An antibody Fv against a bacterial peptidase domain

The surface this antibody covers is a set of strands and loops, mixing hydrophobic patches with basic side chains, on a bacterial peptidase S24/S26A/S26B/S26C domain-containing protein. All structures and binding outcomes here are computed predictions, with no experiment behind them.

Target: MQVPERLAERAQFALRVRGDSMTEDQIEDGDLILIAPQASAANGEIVVALIDNEAATLKRLYHEGATVRLQPAHAALRPLRVPAAAVRLIGVVTAVLRQTRAR

Starting antibody: VH: EVQLVESGAEVKKPGSSVKVSCKASGDTSSKETTSWVRQAPGQGLEWMGGILPILDTPNYAQKFQGRVTITADESTSTAYMELSSLRSEDTAVYYCARFIPIPPPSDVDLTYMVVWGQGTTVTVSS VL: QSALTQPASVSGSLGQSVTISCTGSSSDTFAGNLLSWYQQHPGKAPNLMIYDTNRASGVSNRFSGSKSGNTASLTISGLQAEDEADYYCSSLQGGFTWVFGGGTKLTVL

Folding the sequences together gives this model.
């Protein structure tokens, strides 16, 4: 499947999703997500964020004053609350691509 | 594991183009993401660009935009880098590198340049 | 676009420890998994040593990585002659762009 030319022109990058933390937002294990690089995001946006001493997380982002809440879309998972200064945003998810052919 | 083999050394004149190939072999069951890194004599590593197969769209470092074309042929597991309008300062070793996901405990697979080709020496001289 | 700054050279005696720094600009931080470190011996391709702060497969536990803010560090303990090489940090930036530091030549005395 070819990505539309419009998306490719935005110079985005792709990451492969691992696990099930966002399945209620229809992002499944093995999906590819396209990332628009951004230093900040609005409340409710789906982001990939880096936190000191942790691997990258895929969550909805909410500002709560001096802290940021990183909210999974999975009822069994707890949100992570961290100081805003500890969060480096890789970017905002702009598209989800799912391969329908076996490799 | 994956192995990358690049095409042989090239000697080119200024103003011409060079096309270097990078063939993957071994365990190629995972999705291939290939990038190109060059190193001029006595200089550091310089990322040129890369292609993500599922996107079928290359990304280029700004310095090379307009002169570099990166392509891939999935049927032969071969990536290509073509650099046009060659100058003497383009004399360098050109490496291909495959991005391999290293899956830490995280929600996304992060990829790094894990497997490297042996390098292709391109010499640009009159 | 961010620049990554490394010292041009460092040296250490056999058995000692050395640390190589990598500093991003004020707008570019190493808070996460996008940092990597490569070792390159003369005439050979680079070899991934550290992804973020973790050792790559097969890398000796004498190599360790750390980061704080916009500064990353590679520490090599128990220095051996084979550690004499060039070392590069790298970071993924927006637009699918990877940037390398200028490289650090390690000399083992």
């Amino acid at each position: 499947m070819q990505v539309p030319e419009r998306l490719a022109e935005r110079a985005q990058f792709a990451l492969r999703v691992r696990g099930d933390s966002m399945t209620e937002d229809q992002i499944e294990d093995g999906d590819l997500i396209l990332i628009a690089p951004q230093a900040s995001a609005a409340n409710g946006e789906i982001v990939v964020a880096l936190i000191d001493n942790e691997a990258a997380t895929l969550k909805r982002l909410y500002h709560e004053g001096a802290t940021v809440r990183l909210q999974p879309a999975h009822a069994a998972l707890r949100p992570l609350r961290v100081p805003a200064a500890a969060v480096r945003l890789i970017g905002v998810v702009t598209a989800v691509l799912r391969q329908t052919r076996a490799r | 594991e994956v192995q990358l083999v690049e095409s042989g050394a090239e000697v080119k004149k200024p103003g011409s183009s060079v096309k270097v190939s990078c063939k993957a072999s071994g365990d190629t069951s995972s999705k291939e993401t290939t990038s190109w890194v060059r190193q001029a004599p006595g200089q550091g590593l310089e990322w040129m660009g890369g292609i993500l197969p599922i996107l079928d769209t290359p990304n280029y470092a700004q310095k090379f935009q307009g002169r570099v074309t990166i392509t891939a042929d999935e049927s032969t597991s071969t990536a290509y880098m073509e650099l046009s309008s060659l100058r003497s300062e383009d004399t360098a070793v050109y490496y291909c590198a495959r991005f391999i996901p290293i899956p830490p405990p995280s929600d996304v697979d992060l990829t790094y340049m894990v497997v490297w080709g042996q390098g292709t020496t391109v010499t640009v001289s009159s | 676009q961010s620049a990554l700054t490394q010292p041009a050279s460092v040296s250490g005696s056999l058995g000692q420890s050395v640390t190589i720094s990598c500093t991003g600009s004020s707008s570019d931080t190493f808070a996460g998994n996008l940092l990597s470190w490569y070792q390159q011996h003369p005439g050979k391709a680079p070899n991934l040593m550290i992804y973020d702060t973790n050792r790559a497969s097969g890398v000796s536990n004498r190599f360790s990585g750390s980061k704080s803010g916009n500064t990353a560090s590679l520490t090599i303990s128990g220095l051996q002659a084979e550690d004499e090489a060039d070392y590069y940090c790298s970071s993924l930036q927006g637009g699918f762009t990877w940037v390398f530091g200028g490289g650090t030549k390690l000399t083992v005395l």

Numbering is sequential along each chain, with no antibody scheme applied. At the start, CDR-H3 lies between target segments L15–R18 and A55–K59, while CDR-L3 covers target A11–A14. Each step mutates the best design so far, the incumbent, and is compared with it.

1. Heavy-chain S106E is predicted to bind far worse. This CDR-H3 serine hydrogen-bonds to target R18 and rests against A55 and A56. The mutant cannot be placed reliably; glutamate may be too bulky here, despite the nearby positive charge.

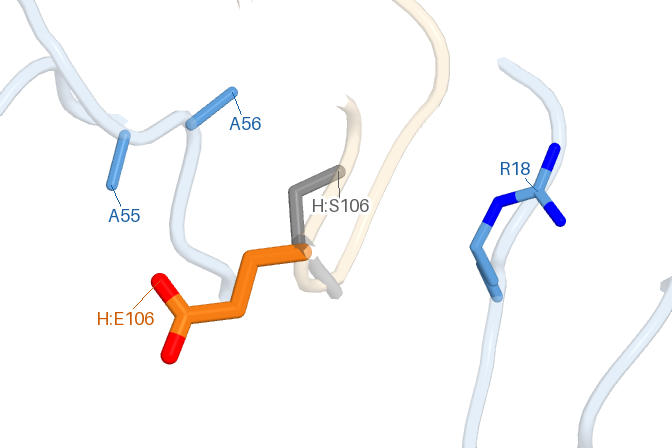
Heavy-chain S106E with target R18, A55 and A56, showing the old side chain in gray, the new in orange and the target in blue. Dashes in these pictures mark polar contacts in a single prediction; the text counts only contacts that most of the models share.

2. Heavy-chain D107S/light-chain F30D is predicted to destabilize the complex severely. Heavy-chain D107 forms a salt bridge with target K59 and hydrogen-bonds to T57 and the L58 backbone, while light-chain F30 only grazes target R88. No dependable pose emerges. Losing the carboxylate is the likelier cause, though neither mutation is isolated.

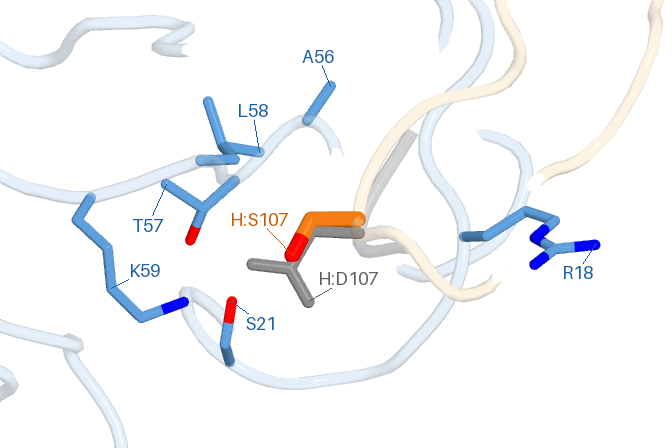
Heavy-chain D107S with target R18, T57, L58 and K59.

3. Heavy-chain L52R is predicted to impair binding greatly. The CDR-H2 leucine merely brushes target A14, and the mutant's placement is uncertain. So faint a contact does not explain the loss, although a long, charged side chain may be hard to accommodate.

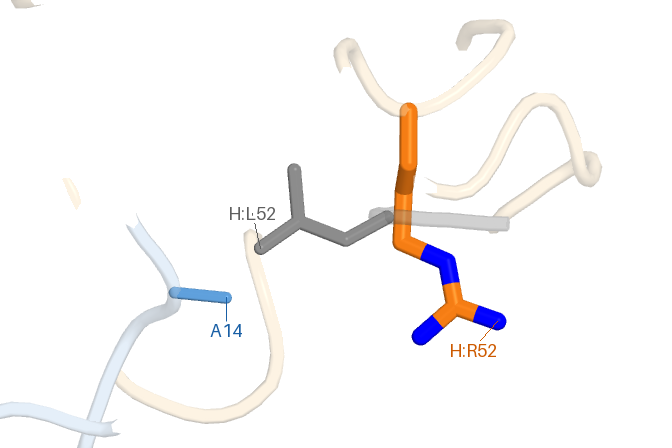
Heavy-chain L52R beside target A14.

4. Light-chain F96V is predicted to bind worse. The CDR-L3 phenylalanine lies along target A11–A14, whereas valine yields no trustworthy pose. Perhaps a side chain that branches next to the backbone suits this loop poorly.

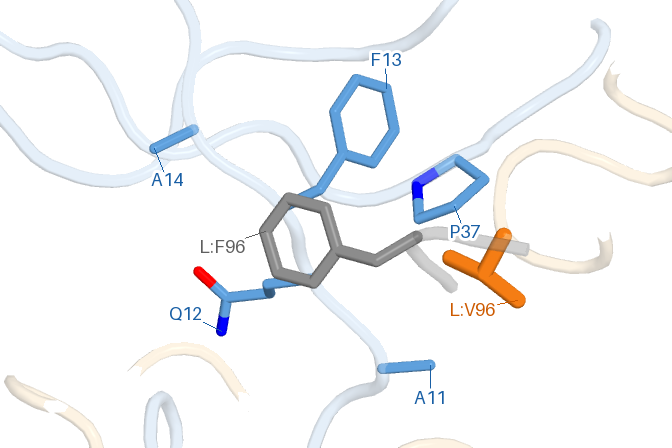
Light-chain F96V with target A11–A14 and P37.

5. Heavy-chain V108A is predicted to be highly damaging. Valine sits among target L15, V48 and L58. The mutant has no reliable model, but alanine probably leaves this hydrophobic pocket underfilled.

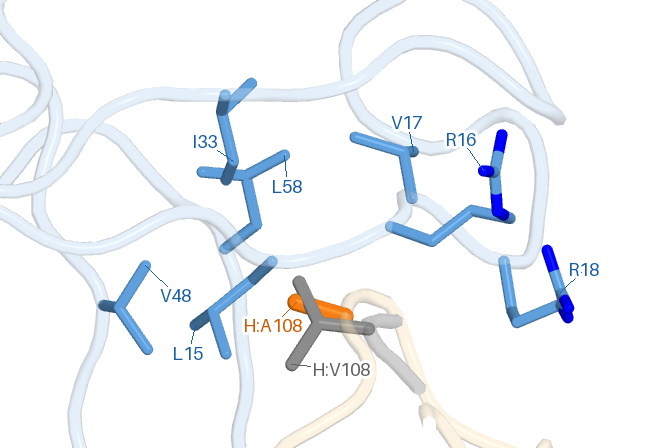
Heavy-chain V108A among target L15, V48 and L58.

6. Heavy-chain S106E/light-chain S91E is predicted to bind far worse. Light-chain S91 has no lasting target contact, while heavy-chain S106 meets target R18, A55 and A56. The new pose is unresolved. Since S106E does comparable harm alone, we learn little about S91E.

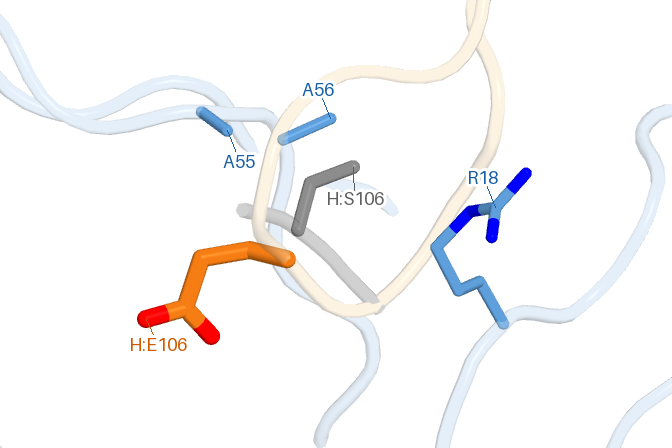
Heavy-chain S106E near target R18, A55 and A56.

7. Light-chain G32L is predicted to improve binding and gives us a new incumbent. Neither residue at this CDR-L1 position steadily touches the target. The pose shifts: heavy-chain D109 now leans on target R18, while heavy-chain I54, V108 and L110 leave target L32, L58 and L15, respectively. These contacts do not readily explain the gain.

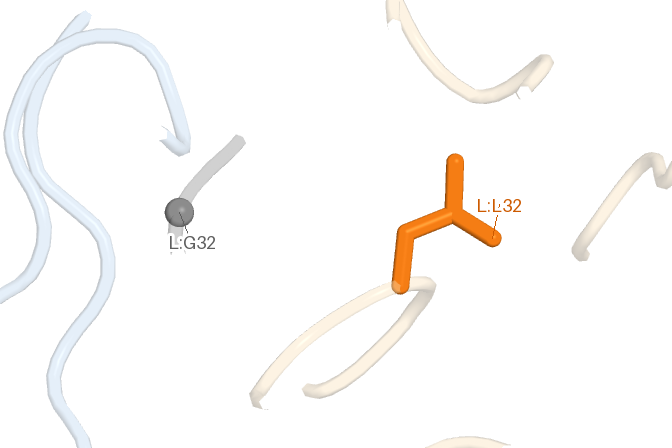
Light-chain G32L, with the old binder overlaid on the new pose and no target residue near enough to draw.

8. Heavy-chain P104S is predicted to stabilize the complex and is carried forward. In the incumbent, this proline has no persistent contact, and serine only skims target R18. Elsewhere, heavy-chain K31 gains packing on target L32 and a hydrogen bond to Q99, but approaches the similarly charged R16. Removing proline's constraint may let CDR-H3 settle more comfortably.

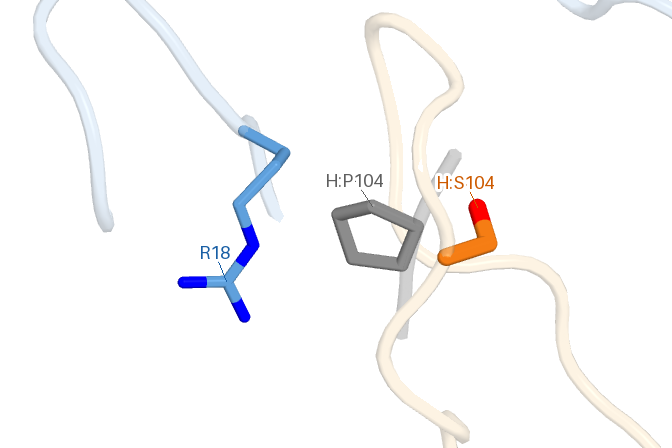
Heavy-chain P104S beside target R18.

9. Heavy-chain S106G/light-chain F96A is predicted to be advantageous, and both mutations stay. Glycine gives up serine's hydrogen bond to the target A56 backbone. Phenylalanine by now contacts only target F13, whereas alanine, in a shifted pose, meets A11, Q12, F13 and P37. Heavy-chain N59 gains a hydrogen bond to the target Q12 backbone and heavy-chain V108 regains target L58, though some other packing goes. Smaller side chains may allow a closer fit.

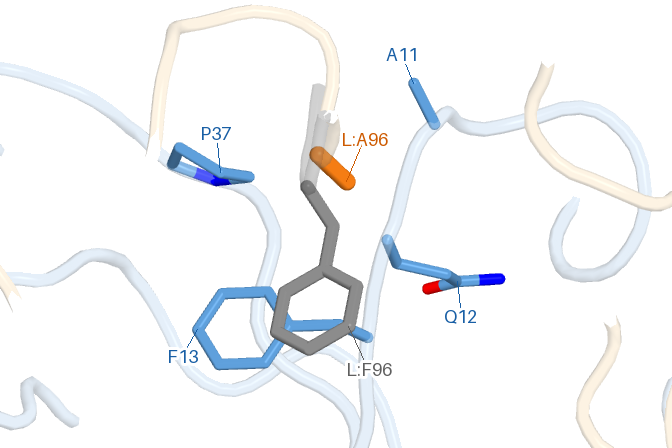
Light-chain F96A with target A11, Q12, F13 and P37, the old binder overlaid on the new pose.

10. Light-chain F30Y is predicted to leave binding about the same, so the incumbent stands. Both rings lie against target P37 and Q38. Tyrosine adds a hydrogen bond to the P37 backbone, which may simply replace one to water.

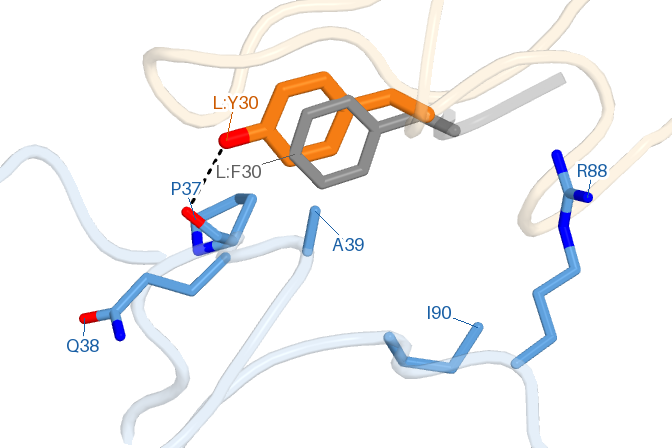
Light-chain F30Y with target P37, Q38 and R88.

11. Heavy-chain G106S/light-chain T29S is predicted to be tolerated, without gain, and is not kept. The restored heavy-chain serine nestles against target A55 and A56, and light-chain position 29 still touches target A39. This hints that F96A matters more in step 9, though T29S clouds the comparison.

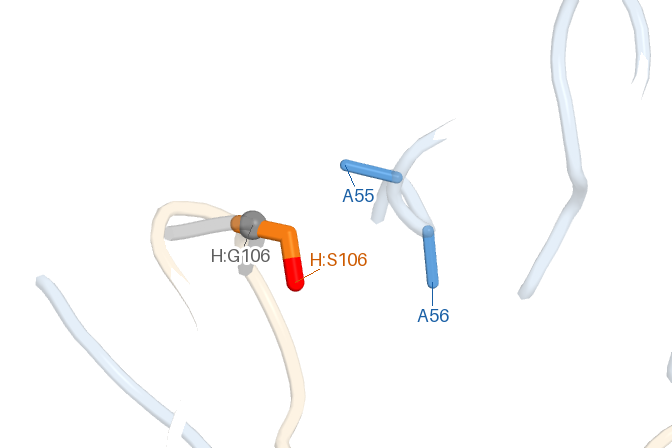
Heavy-chain G106S beside target A55 and A56.

12. Heavy-chain P103Q/V108Q is predicted to impair binding severely. Q108 trades hydrophobic contact with target V48 and L58 for hydrogen bonds to T57 and K59. Where proline hardly reached target R18, heavy-chain Q103 pairs with the backbone of target R16 and R18, and heavy-chain D109 and D107 lose those pairings. The new bonds apparently cannot pay for the rearranged loop.

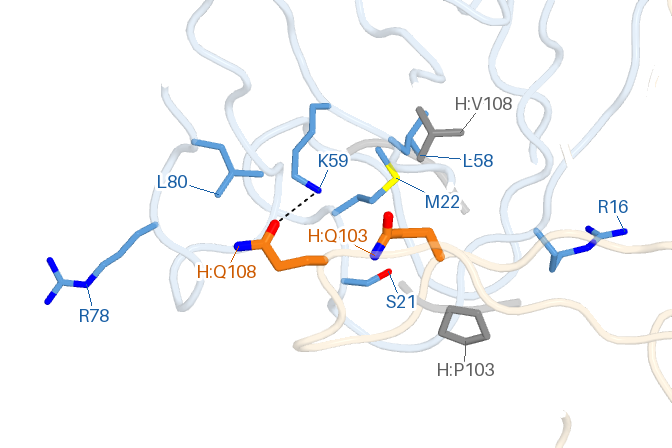
Heavy-chain P103Q/V108Q with target R16, M22, L58 and K59, the old binder overlaid on the new pose.

13. With light-chain N33D, predicted binding is essentially unchanged, and the incumbent remains. Packing against target R88 and I90 persists, while a salt bridge to R88 replaces a hydrogen bond to the L89 backbone. It looks like an even exchange.

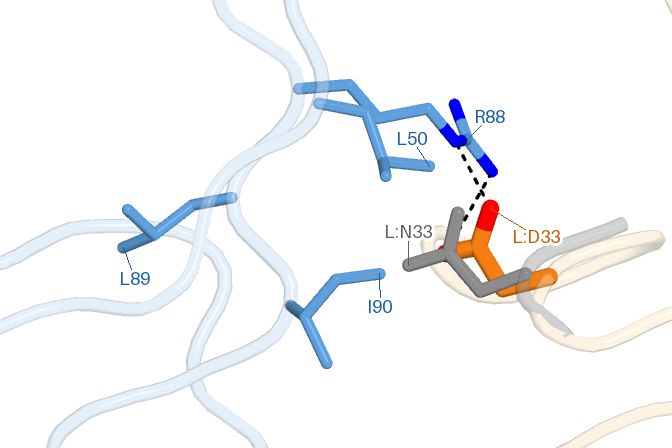
Light-chain N33D with target R88, L89 and I90.

14. Heavy-chain D107L/D109Q is predicted to destabilize the complex greatly. The backbone pairing survives, but the salt bridges to target K59 and R18 disappear, as do the hydrogen bonds to T57 and L58. Backbone pairing alone seems insufficient, although we cannot divide the loss between the mutations.

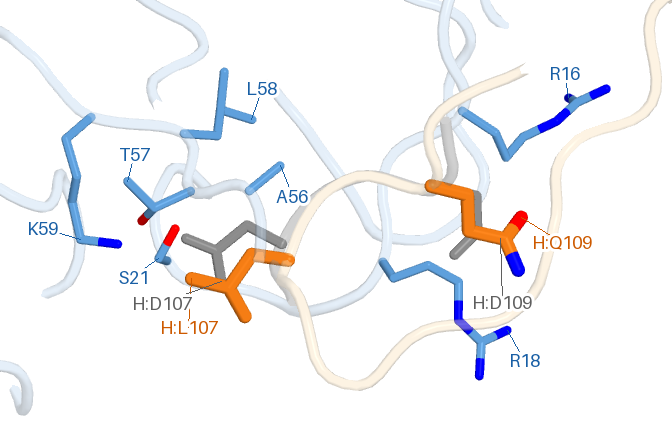
Heavy-chain D107L/D109Q with target R16, R18, T57 and K59.

15. Heavy-chain E32Y is predicted to be neutral and is not adopted. This CDR-H1 residue swaps a salt bridge with target R16 for packing on A14, L15 and L32. Heavy-chain D109 picks up a salt bridge to target R16, which may help compensate.

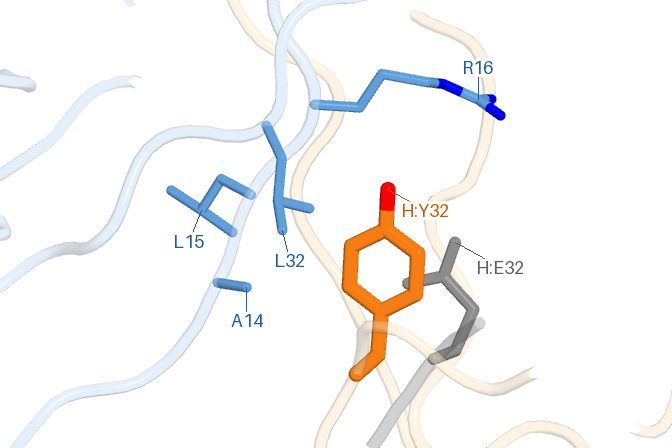
Heavy-chain E32Y with target A14, L15, R16 and L32.

16. Heavy-chain I54F/light-chain F30D is predicted to bind about as well as the incumbent, which stays. The new phenylalanine reaches target L32 and L97, where isoleucine no longer has a steady contact; the aspartate loses target P37 and Q38. The effects may cancel. Tolerance of F30D here also points toward D107S in step 2, albeit in a different background.

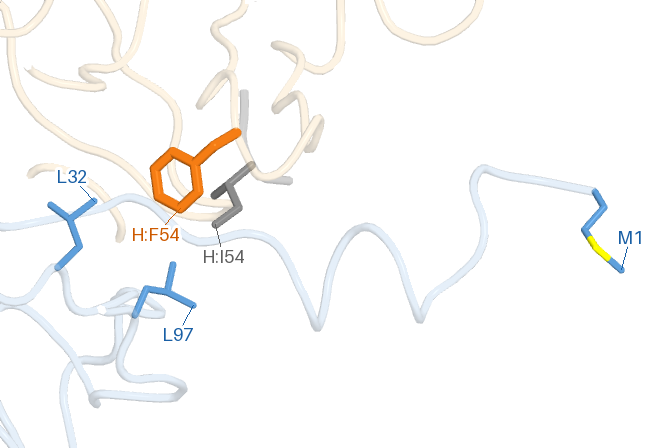
Heavy-chain I54F with target M1, L32 and L97.

17. Heavy-chain V108Y/light-chain F30S is predicted to be very damaging. Tyrosine touches more of the pocket and hydrogen-bonds to the target A49 backbone, but heavy-chain D107 loses its hydrogen bond to target T57, and heavy-chain L110 leaves target L15. Serine also gives up target P37 and Q38. An overfilled pocket is a plausible cause, though not isolated.

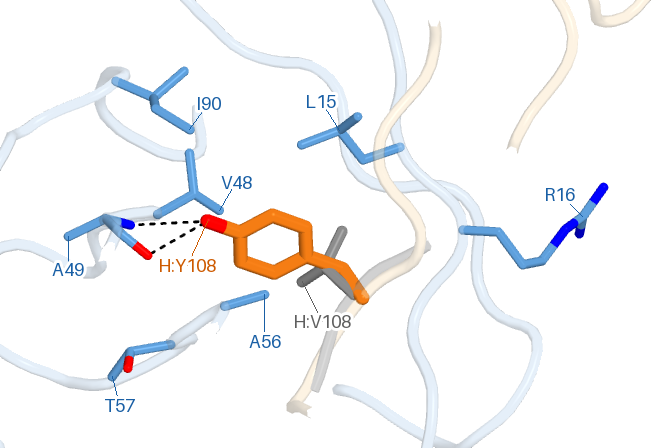
Heavy-chain V108Y with target L15, V48, A49 and T57.

18. Heavy-chain S104Y/light-chain A31Q is predicted to be tolerated, with no advantage over the incumbent. Tyrosine covers target L50, A55 and A56, but the position loses the backbone hydrogen bond it currently makes to target R18. Glutamine keeps alanine's backbone bond to target R88, while neighbouring light-chain packing on target Q38 and A39 is lost. Gains and losses seem to balance.

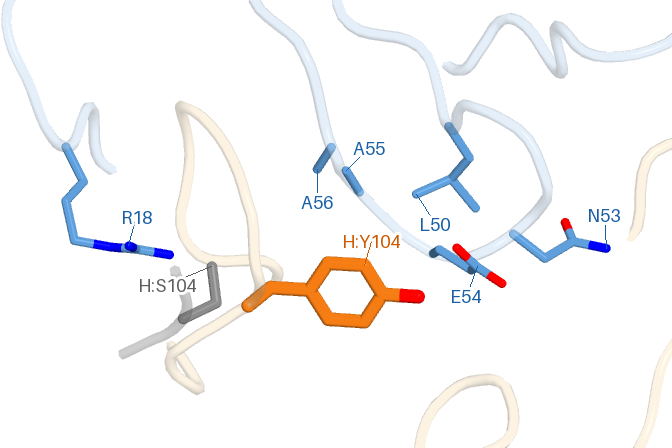
Heavy-chain S104Y with target R18, L50, A55 and A56.

The best design in the series comes from step 9. It carries heavy-chain P104S/S106G and light-chain G32L/F96A, and is predicted to bind far better than the start, with a confidently modelled interface.

Final antibody: VH: EVQLVESGAEVKKPGSSVKVSCKASGDTSSKETTSWVRQAPGQGLEWMGGILPILDTPNYAQKFQGRVTITADESTSTAYMELSSLRSEDTAVYYCARFIPIPSPGDVDLTYMVVWGQGTTVTVSS VL: QSALTQPASVSGSLGQSVTISCTGSSSDTFALNLLSWYQQHPGKAPNLMIYDTNRASGVSNRFSGSKSGNTASLTISGLQAEDEADYYCSSLQGGATWVFGGGTKLTVL

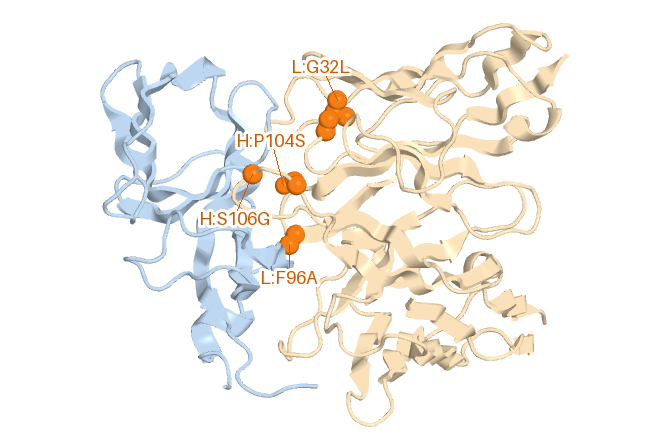
The final complex, with the target pale blue, the binder pale orange and side chains that differ from the start as orange spheres.

So what does this target want? The predictions favor an acidic, hydrophobic, acidic run in CDR-H3: heavy-chain D107 facing target T57 and K59, heavy-chain V108 against target V48 and L58, and heavy-chain D109 facing target R18, with backbone pairing intact. Around that core, they favor serine over proline at heavy-chain 104, glycine or serine at heavy-chain 106, and leucine over glycine at light-chain 32. Alanine at light-chain 96 belongs to the best combination.

The rim, including heavy-chain 32 and light-chain 30 and 33, accepts different chemistry with little predicted effect. The predictions argue against glutamate at heavy-chain 106, arginine at heavy-chain 52, valine at light-chain 96 and alanine at heavy-chain 108. Paired mutations also warn against removing the core aspartates or making heavy-chain 108 polar or bulky, even when new contacts appear.